Q: The target is a CENP-V/GFA domain-containing protein from Pseudomonadota: MATAVIECTCGKCAITLADGTAKLKFQCGCEDCRQALQYSHSHGGVQPDPLPELYYMSSDIVEVQGKEFMKAFQLRDEDPDILGMSTRIYCTECYSIIGVDHPIYEDNVFLNFPKHCKNGGDLSAPLTAYVNMIDYTEEIGPLPTEEIPLFTTGRFQQELDRIFDIPVVADTFKPRETPLEGITLSKLIQDLGPVTILGLDKGSDLN

The starting minibinder is: MTLEEIYAIEDLDDRGKAMLAYMQENGIDLSETAKALEKILKEYEDELDEETFLFLFYTLVHIRRAQ

Predicted starting complex, target first:
């Protein structure tokens, strides 16, 4: 396994992963990803892709650099029983989002948006699915014409069953088989102190 | 294929494909239908049962890909 560095755009903060090989790639149409990337952009971050690529990385962080430039946010004060309990760690200087954690990941993995920071990992994982596509309306952009599976919300059991029938998805979310060597992204976020709640309503457009 | 036959299709992605073909054969305005479906899915997301939601969603997907 090769280590990898995920660095903010300005270079002031970074995390080093014990295993820099991405496990799974989706493209995500969800409103929450769009709002988070738009928030980053409104503070000088990279202009968001309307259908961002996201990768699941192993949550085993062996080094943290520039921790004083890291904070975390949530889009809104969310009920833990509802989608959108994502916590996003970012650089306070360039507003690059470094990673996204969620309780459903159970500390095995976290999300990264490589076009919105500097991910030095192995990102050769092929696109497995388009997810959360109910939020990706015609106004936002054209649908992909590829024969890659497309899923709506992730809330319906029938869809969850179909998604987890894909072997790489099941393998990505299964419990870790070896002991944790570093810290998880969840632990890093906890160490940063209070999480900022942005208070952005569903359906709001920051632009 | 008749609407009754379409609604008997169990796989909702296939049902959506069949619905697109039905609309094309009957000269239904795909652009206006896509707009209506997006509105319905947003407005009634919490009220529609899973089968109906997914059928409408996959119908919308097939319409959008055909355009």
């Amino acid at each position: 396994m090769a280590t990898a560095v995920i660095e903010c755009t300005c270079g002031k903060c970074a995390i080093t992963l014990a295993d820099g090989t991405a496990k799974l790639k989706f493209q995500c149409g969800c409103e929450d990803c769009r709002q988070a990337l738009q928030y980053s952009h409104s503070h000088g971050g990279v202009q968001p892709d309307p259908l961002p690529e996201l990768y699941y990385m192993s949550s085993d962080i062996v080094e943290v650099q520039g921790k004083e430039f890291m904070k975390a946010f949530q889009l809104r004060d969310e009920d833990p029983d509802i989608l959108g309990m994502s916590t996003r760690i970012y650089c306070t200087e360039c507003y690059s989002i470094i990673g996204v954690d969620h309780p459903i990941y159970e500390d095995n993995v976290f999300l990264n948006f490589p076009k919105h920071c500097k991910n030095g990992g192995d990102l050769s994982a092929p696109l497995t699915a388009y997810v959360n596509m109910i939020d990706y309306t015609e106004e936002i952009g054209p649908l992909p014409t590829e024969e890659i599976p497309l899923f709506t919300t992730g809330r319906f059991q029938q869809e969850l069953d179909r998604i987890f029938d894909i072997p790489v998805v099941a393998d990505t979310f299964k419990p870790r088989e070896t002991p944790l060597e570093g810290i998880t992204l969840s632990k890093l976020i906890q160490d940063l102190g209070p999480v900022t709640i942005l208070g952005l309503d569903k359906g709001s457009d920051l632009n | 294929m008749t609407l009754e036959e379409i609604y008997a299709i169990e796989d909702l992605d296939d049902r959506g494909k069949a619905m697109l073909a039905y609309m094309q054969e009957n000269g239904i305005d795909l652009s206006e239908t896509a707009k209506a479906l997006e509105k319905i899915l947003k407005e009634y997301e919490d009220e529609l049962d899973e089968e109906t939601f997914l059928f409408l969603f996959y119908t919308l997907v097939h319409i959008r890909r055909a355009q």

A: All structures and binding outcomes here are computed predictions, not measurements.

Q: The first variant swaps binder Glu38 to Leu and Glu50 to Lys. Glu38 touches target Thr137 and the Glu138 backbone, while Glu50 meets target Phe156 and Gln158. What happens?

A: Predicted affinity falls, so the starting design remains the template, the best so far and the basis for the next variant. No reliable bound arrangement emerges. Losing the glutamates' hydrogen bonds to the target backbone may matter, but neither swap can be singled out.

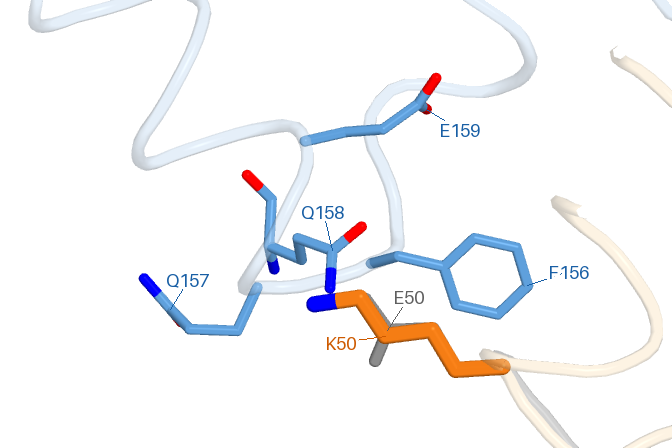
Glu50 (gray) to Lys (orange), overlaid on the template's pose near target Phe156, Gln158 and Glu159 (blue). Here and below, any dashes link polar atoms that lie close in one sampled model; the text follows the consensus of the predictions, so the two can differ.

Q: What about Tyr58 to Trp, in helix 4? The tyrosine hydrogen-bonds to the backbone of target Leu150.

A: The modelled interface improves, and this becomes the template. Trp58 only grazes target Leu150 and Arg162, while binder Arg65 gains contact with target Glu146. These contacts don't clearly explain the gain.

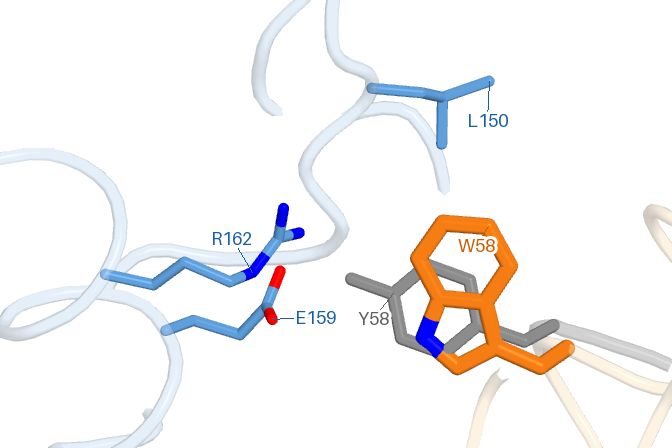
Tyr58 to Trp, beside target Leu150, Glu159 and Arg162.

Q: Next come Leu12 to Phe, Glu38 to Asp, Leu54 to Pro and Arg65 to Val. Leu12 brushes target Gln158, and the others rest against target Thr137, Glu159 and Glu146, respectively.

A: The combination is predicted to be very damaging and is dropped. The binder cannot be placed with confidence. Proline may disrupt helix 4, though any of the swaps could contribute.

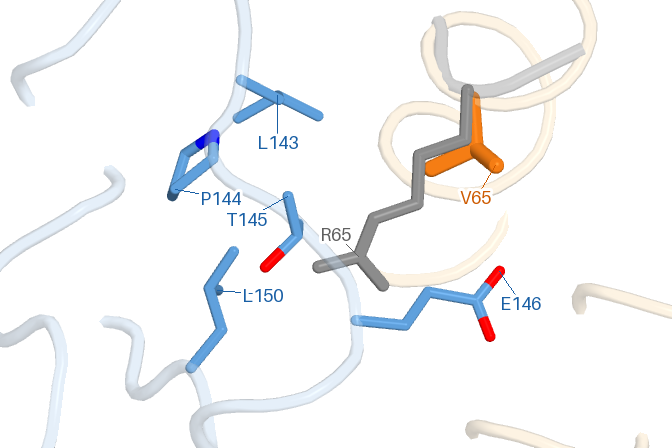
Arg65 to Val, overlaid on the template's pose near target Leu143, Pro144 and Glu146.

Q: How do Ala34 to Arg and Phe53 to Val fare? Ala34, in helix 3, has no lasting contact; Phe53, in helix 4, lies against target Ile134 and Phe156.

A: Predicted affinity rises, and both swaps enter the template. Arg34 reaches target Glu138, Val53 keeps Phe156, and binder Leu54 gains target Thr152 and Phe156. Arginine may suit its acidic neighbour, and the smaller valine may let helix 4 settle, but their effects aren't separated.

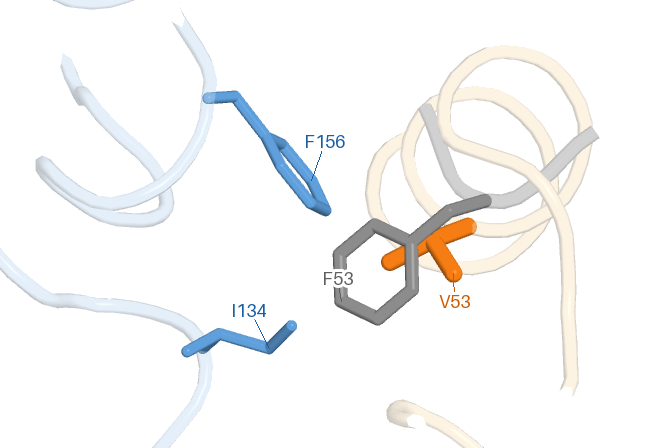
Phe53 to Val, beside target Ile134 and Phe156.

Q: And Glu50 to Asp with Phe57 to Leu? Glu50 touches target Phe156, and Phe57 covers target Met133, Ile134, Leu150 and Thr152.

A: The modelled interface deteriorates sharply, so the template stands. Asp50 keeps Phe156, but Leu57 misses Met133 and Leu150. Binder Arg34 and Glu38 also lose contacts, although Trp58 gains a hydrogen bond to target Glu159. Poorer coverage of the hydrophobic patch is one plausible cause.

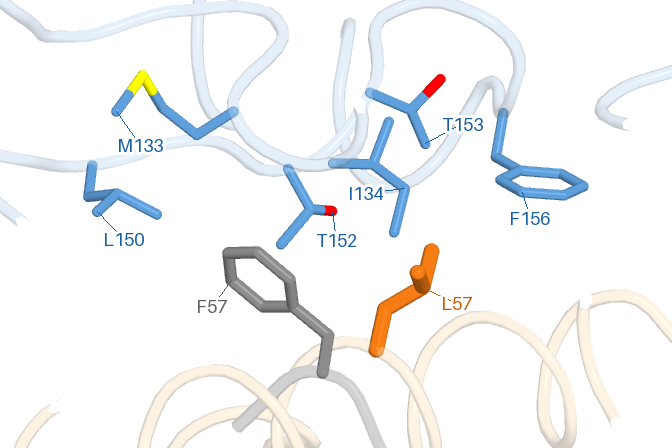
Phe57 to Leu, among target Met133, Ile134, Leu150 and Thr152.

Q: Consider Leu12 to Asn, Ser31 to Glu, Glu38 to Arg and Val61 to Thr. The first two lack steady contacts. Glu38 meets target Thr137 and the Glu138 backbone, and Val61 touches target Leu143 and Leu150.

A: Together they are predicted to be advantageous, and all join the template. Arg38 keeps Thr137 and forms a salt bridge with Glu138. Asn12 skims target Gln158, Glu31 has no steady partner, and Thr61 only grazes the two leucines. Replacing a like charge with an opposite one near Glu138 is a likely reason, though it isn't isolated here.

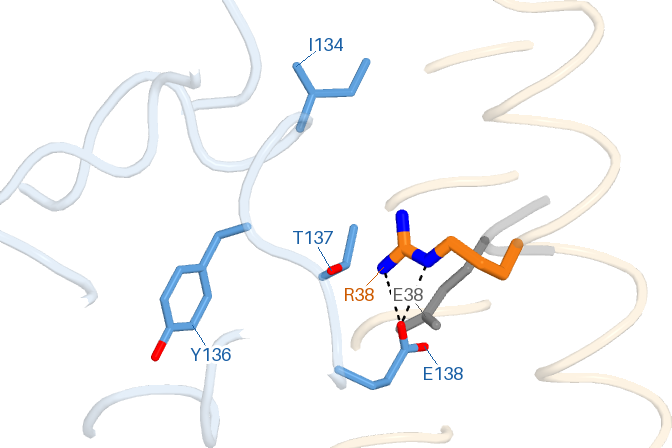
Glu38 to Arg, beside target Thr137 and Glu138.

Q: What of Arg34 to Gln, Glu45 to Leu, Glu50 to Asn and Leu54 to Phe? Arg34 and Glu45 form salt bridges with target Glu138 and Arg155, respectively. Glu50 hydrogen-bonds to target Gln158, and Leu54 nestles among target Thr152, Phe156, Gln158 and Glu159.

A: This is expected to be a much weaker binder and is set aside. Its placement is uncertain. Removing salt bridges and crowding position 54 could both contribute.

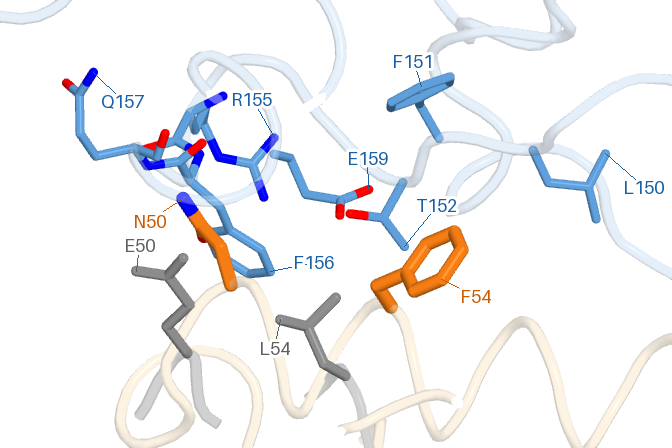
Leu54 to Phe and Glu50 to Asn, overlaid on the template's pose near target Thr152, Phe156 and Glu159.

Q: Suppose the swaps are Trp58 to Tyr and Thr61 to Lys. Trp58 now rests on target Leu150, and Thr61 lightly touches target Leu143 and Leu150.

A: Predicted affinity falls steeply, and neither is kept. Tyr58 touches target Thr152 and hydrogen-bonds to target Glu159, Arg162 and the Leu150 backbone, while Lys61 just brushes the leucines. The added bonds don't explain the loss, but tyrosine already trailed tryptophan here, and a charge may sit poorly beside leucines.

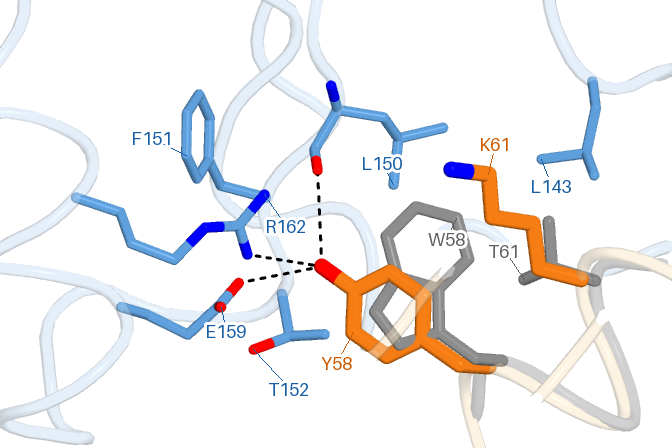
Trp58 to Tyr and Thr61 to Lys, near target Leu143, Leu150, Glu159 and Arg162.

Q: Another variant combines Lys42 to Gly, Val53 to Met, Thr61 to Val and Arg65 to Ile. Lys42 has no steady contact, Val53 touches target Phe156, Thr61 skims the same leucines, and Arg65 pairs with target Glu146.

A: The set is predicted to be very harmful, leaving the template unchanged. No dependable pose is found. Isoleucine cannot keep the salt bridge, and glycine may loosen helix 3, but the cause is unresolved.

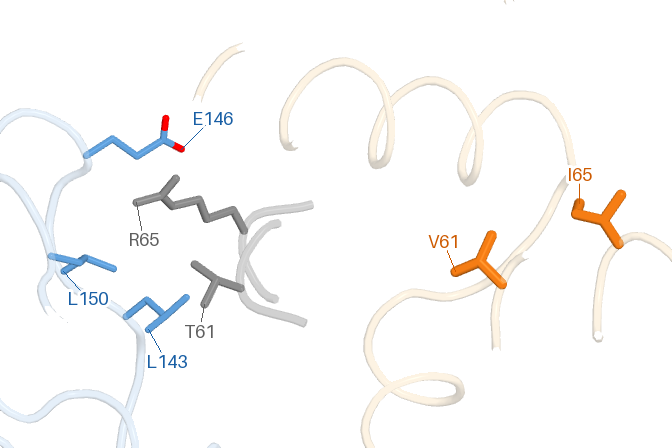
Arg65 to Ile and Thr61 to Val, overlaid on the template's pose near target Leu143, Glu146 and Leu150.

Q: How about Arg38 to Met with Glu50 to Tyr? Arg38 engages target Thr137 and Glu138, and Glu50 engages target Phe156 and Gln158.

A: The modelled interface deteriorates greatly, and both are discarded. Met38 keeps only Thr137, while Tyr50 trades hydrogen bonds to Gln158 for one to target Glu159. The binder shifts, and its Leu54 loses much of its packing. The missing charge and the bulkier ring may each play a part.

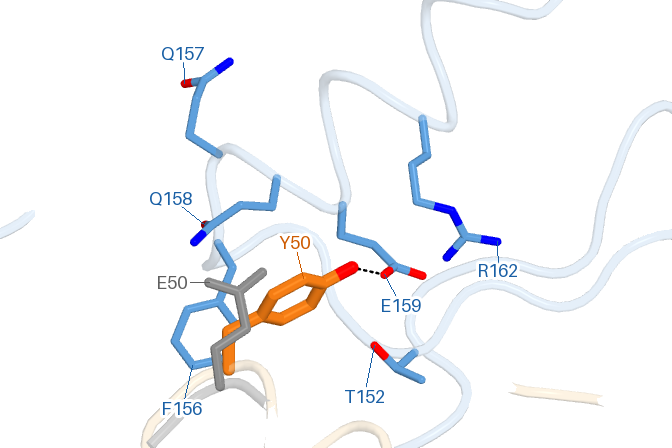
Glu50 to Tyr, beside target Phe156, Gln158 and Glu159.

Q: And Arg38 to Tyr alone, starting from those same contacts with target Thr137 and Glu138?

A: Predicted affinity falls a long way, so Arg38 stays. Tyr38 touches Thr137 but makes no salt bridge, and binder Arg34 loses its packing against Glu138. This suggests that position 38 needs positive charge more than bulk.

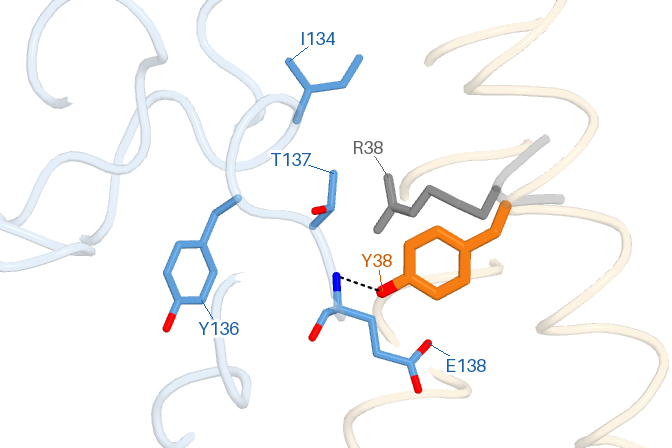
Arg38 to Tyr, beside target Thr137 and Glu138.

Q: What does Leu54 to Ala do? The leucine sits among target Thr152, Phe156, Gln158 and Glu159.

A: It is predicted to be highly damaging and isn't adopted. Ala54 makes no lasting contact, probably because a methyl group is too short to fill that space.

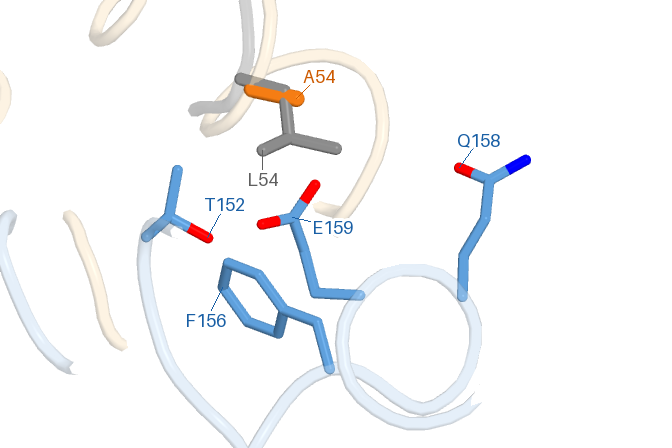
Leu54 to Ala, facing target Thr152, Phe156, Gln158 and Glu159.

Q: Take Arg34 to Trp. The arginine lies against target Glu138 and forms a salt bridge with it.

A: This is expected to be a weaker binder, so the template keeps Arg34. Trp34 still leans on Glu138, which points to the lost charge pairing as the likely cost.

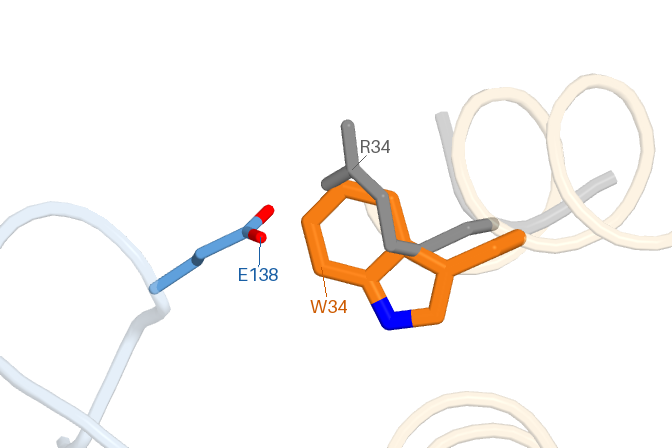
Arg34 to Trp, beside target Glu138.

Q: And Arg65 to Glu, near the end of helix 4, where the arginine pairs with target Glu146?

A: Predicted affinity falls sharply, and the swap is dropped. Glu65 merely grazes target Leu143. The salt bridge is gone, and the two acids presumably repel.

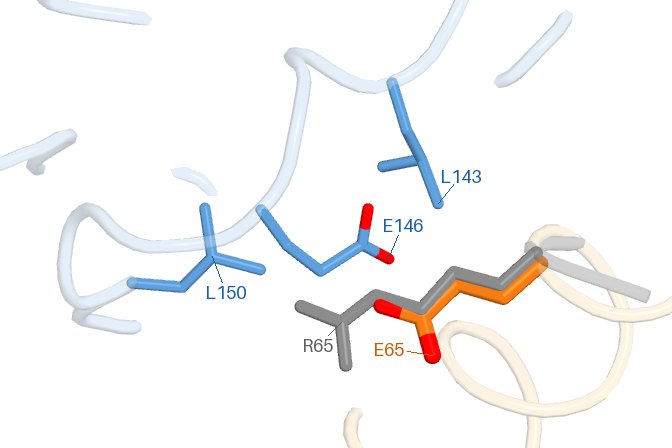
Arg65 to Glu, near target Leu143, Glu146 and Leu150.

Q: What about Asp46 to Phe, in helix 3? The aspartate lightly touches target Arg155.

A: It is predicted to be very harmful, so Asp46 remains. The variant has no reliable placement. So light a contact doesn't explain this, though the negative charge may complement Arg155 at a distance or support the binder's fold.

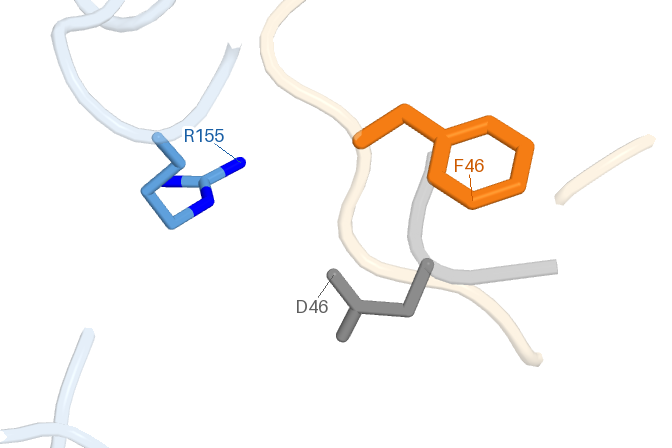
Asp46 to Phe, overlaid on the template's pose near target Arg155.

Q: How does Arg64 to Glu fare? Arg64 hydrogen-bonds to the target backbone at Tyr136, Thr137 and Gly141, and touches target Glu138 and Leu143.

A: The modelled interface deteriorates severely, and the template holds. Glu64 keeps Leu143 but puts a negative charge near Glu138, and binder Arg65 loses its salt bridge. Glutamate cannot donate hydrogen bonds to backbone carbonyls as arginine does, which probably adds to the cost.

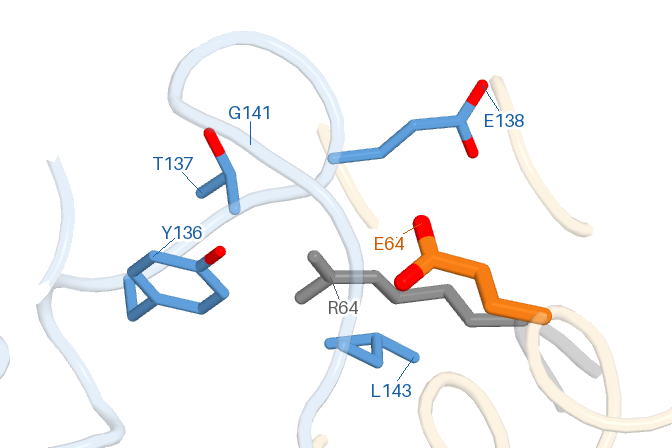
Arg64 to Glu, near target Tyr136, Thr137, Glu138 and Gly141.

Q: What happens with Arg38 to Glu plus Trp58 to Tyr? Arg38 meets target Thr137 and Glu138, and Trp58 rests on target Leu150.

A: This is expected to be a far weaker binder and isn't kept. Glu38 touches Thr137 and bonds to the Glu138 backbone, while Tyr58 bonds to target Leu150, Glu159 and Arg162. Binder Asn12 and Arg64 gain polar contacts, but positions 34, 38 and 65 lose their salt bridges, which plausibly outweighs those gains.

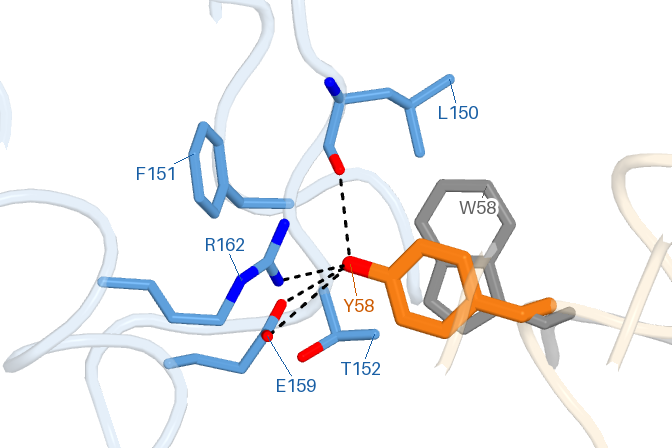
Trp58 to Tyr, beside target Leu150, Thr152, Glu159 and Arg162.

Q: Which design comes out best overall?

A: It carries Leu12 to Asn, Ser31 to Glu, Ala34 to Arg, Glu38 to Arg, Phe53 to Val, Tyr58 to Trp and Val61 to Thr. Its interface is confidently modelled, and its predicted affinity is far above the starting design's: MTLEEIYAIEDNDDRGKAMLAYMQENGIDLEETRKALRKILKEYEDELDEETVLFLFWTLTHIRRAQ

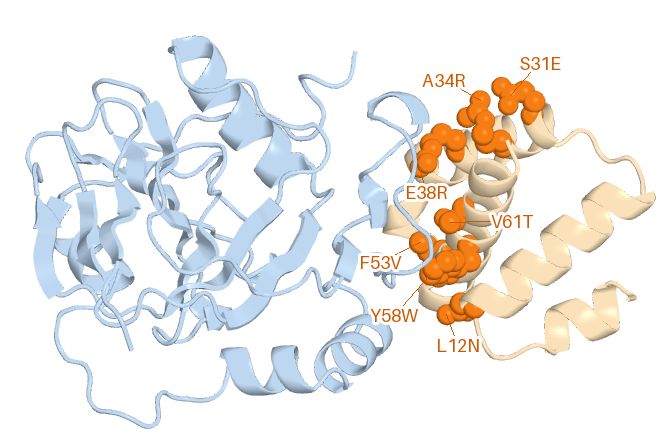
The final complex, with the target pale blue, the binder pale orange and the changed side chains as orange spheres.

Q: What does this target want from a binder?

A: The predictions favor a hydrophobic centre on helix 4, with Val53 against target Phe156, Leu54 between target Thr152 and Glu159, Phe57 over target Met133 and Ile134, and Trp58 on target Leu150.

Around it, they favor complementary charges: Arg34 and Arg38 for target Glu138, Arg65 for target Glu146, and Glu45 and Asp46 near target Arg155. Hydrogen bonds run from Arg64 to the target's loop backbone and from Glu50 to target Gln158. Single swaps support the choices at binder positions 34, 38, 46, 54, 58, 64 and 65; the others rest on contacts and combined swaps.

The predictions argue against replacing those arginines with acidic or uncharged residues, shrinking Leu54, putting phenylalanine at 46, or returning to tyrosine at 58, despite its extra hydrogen bonds.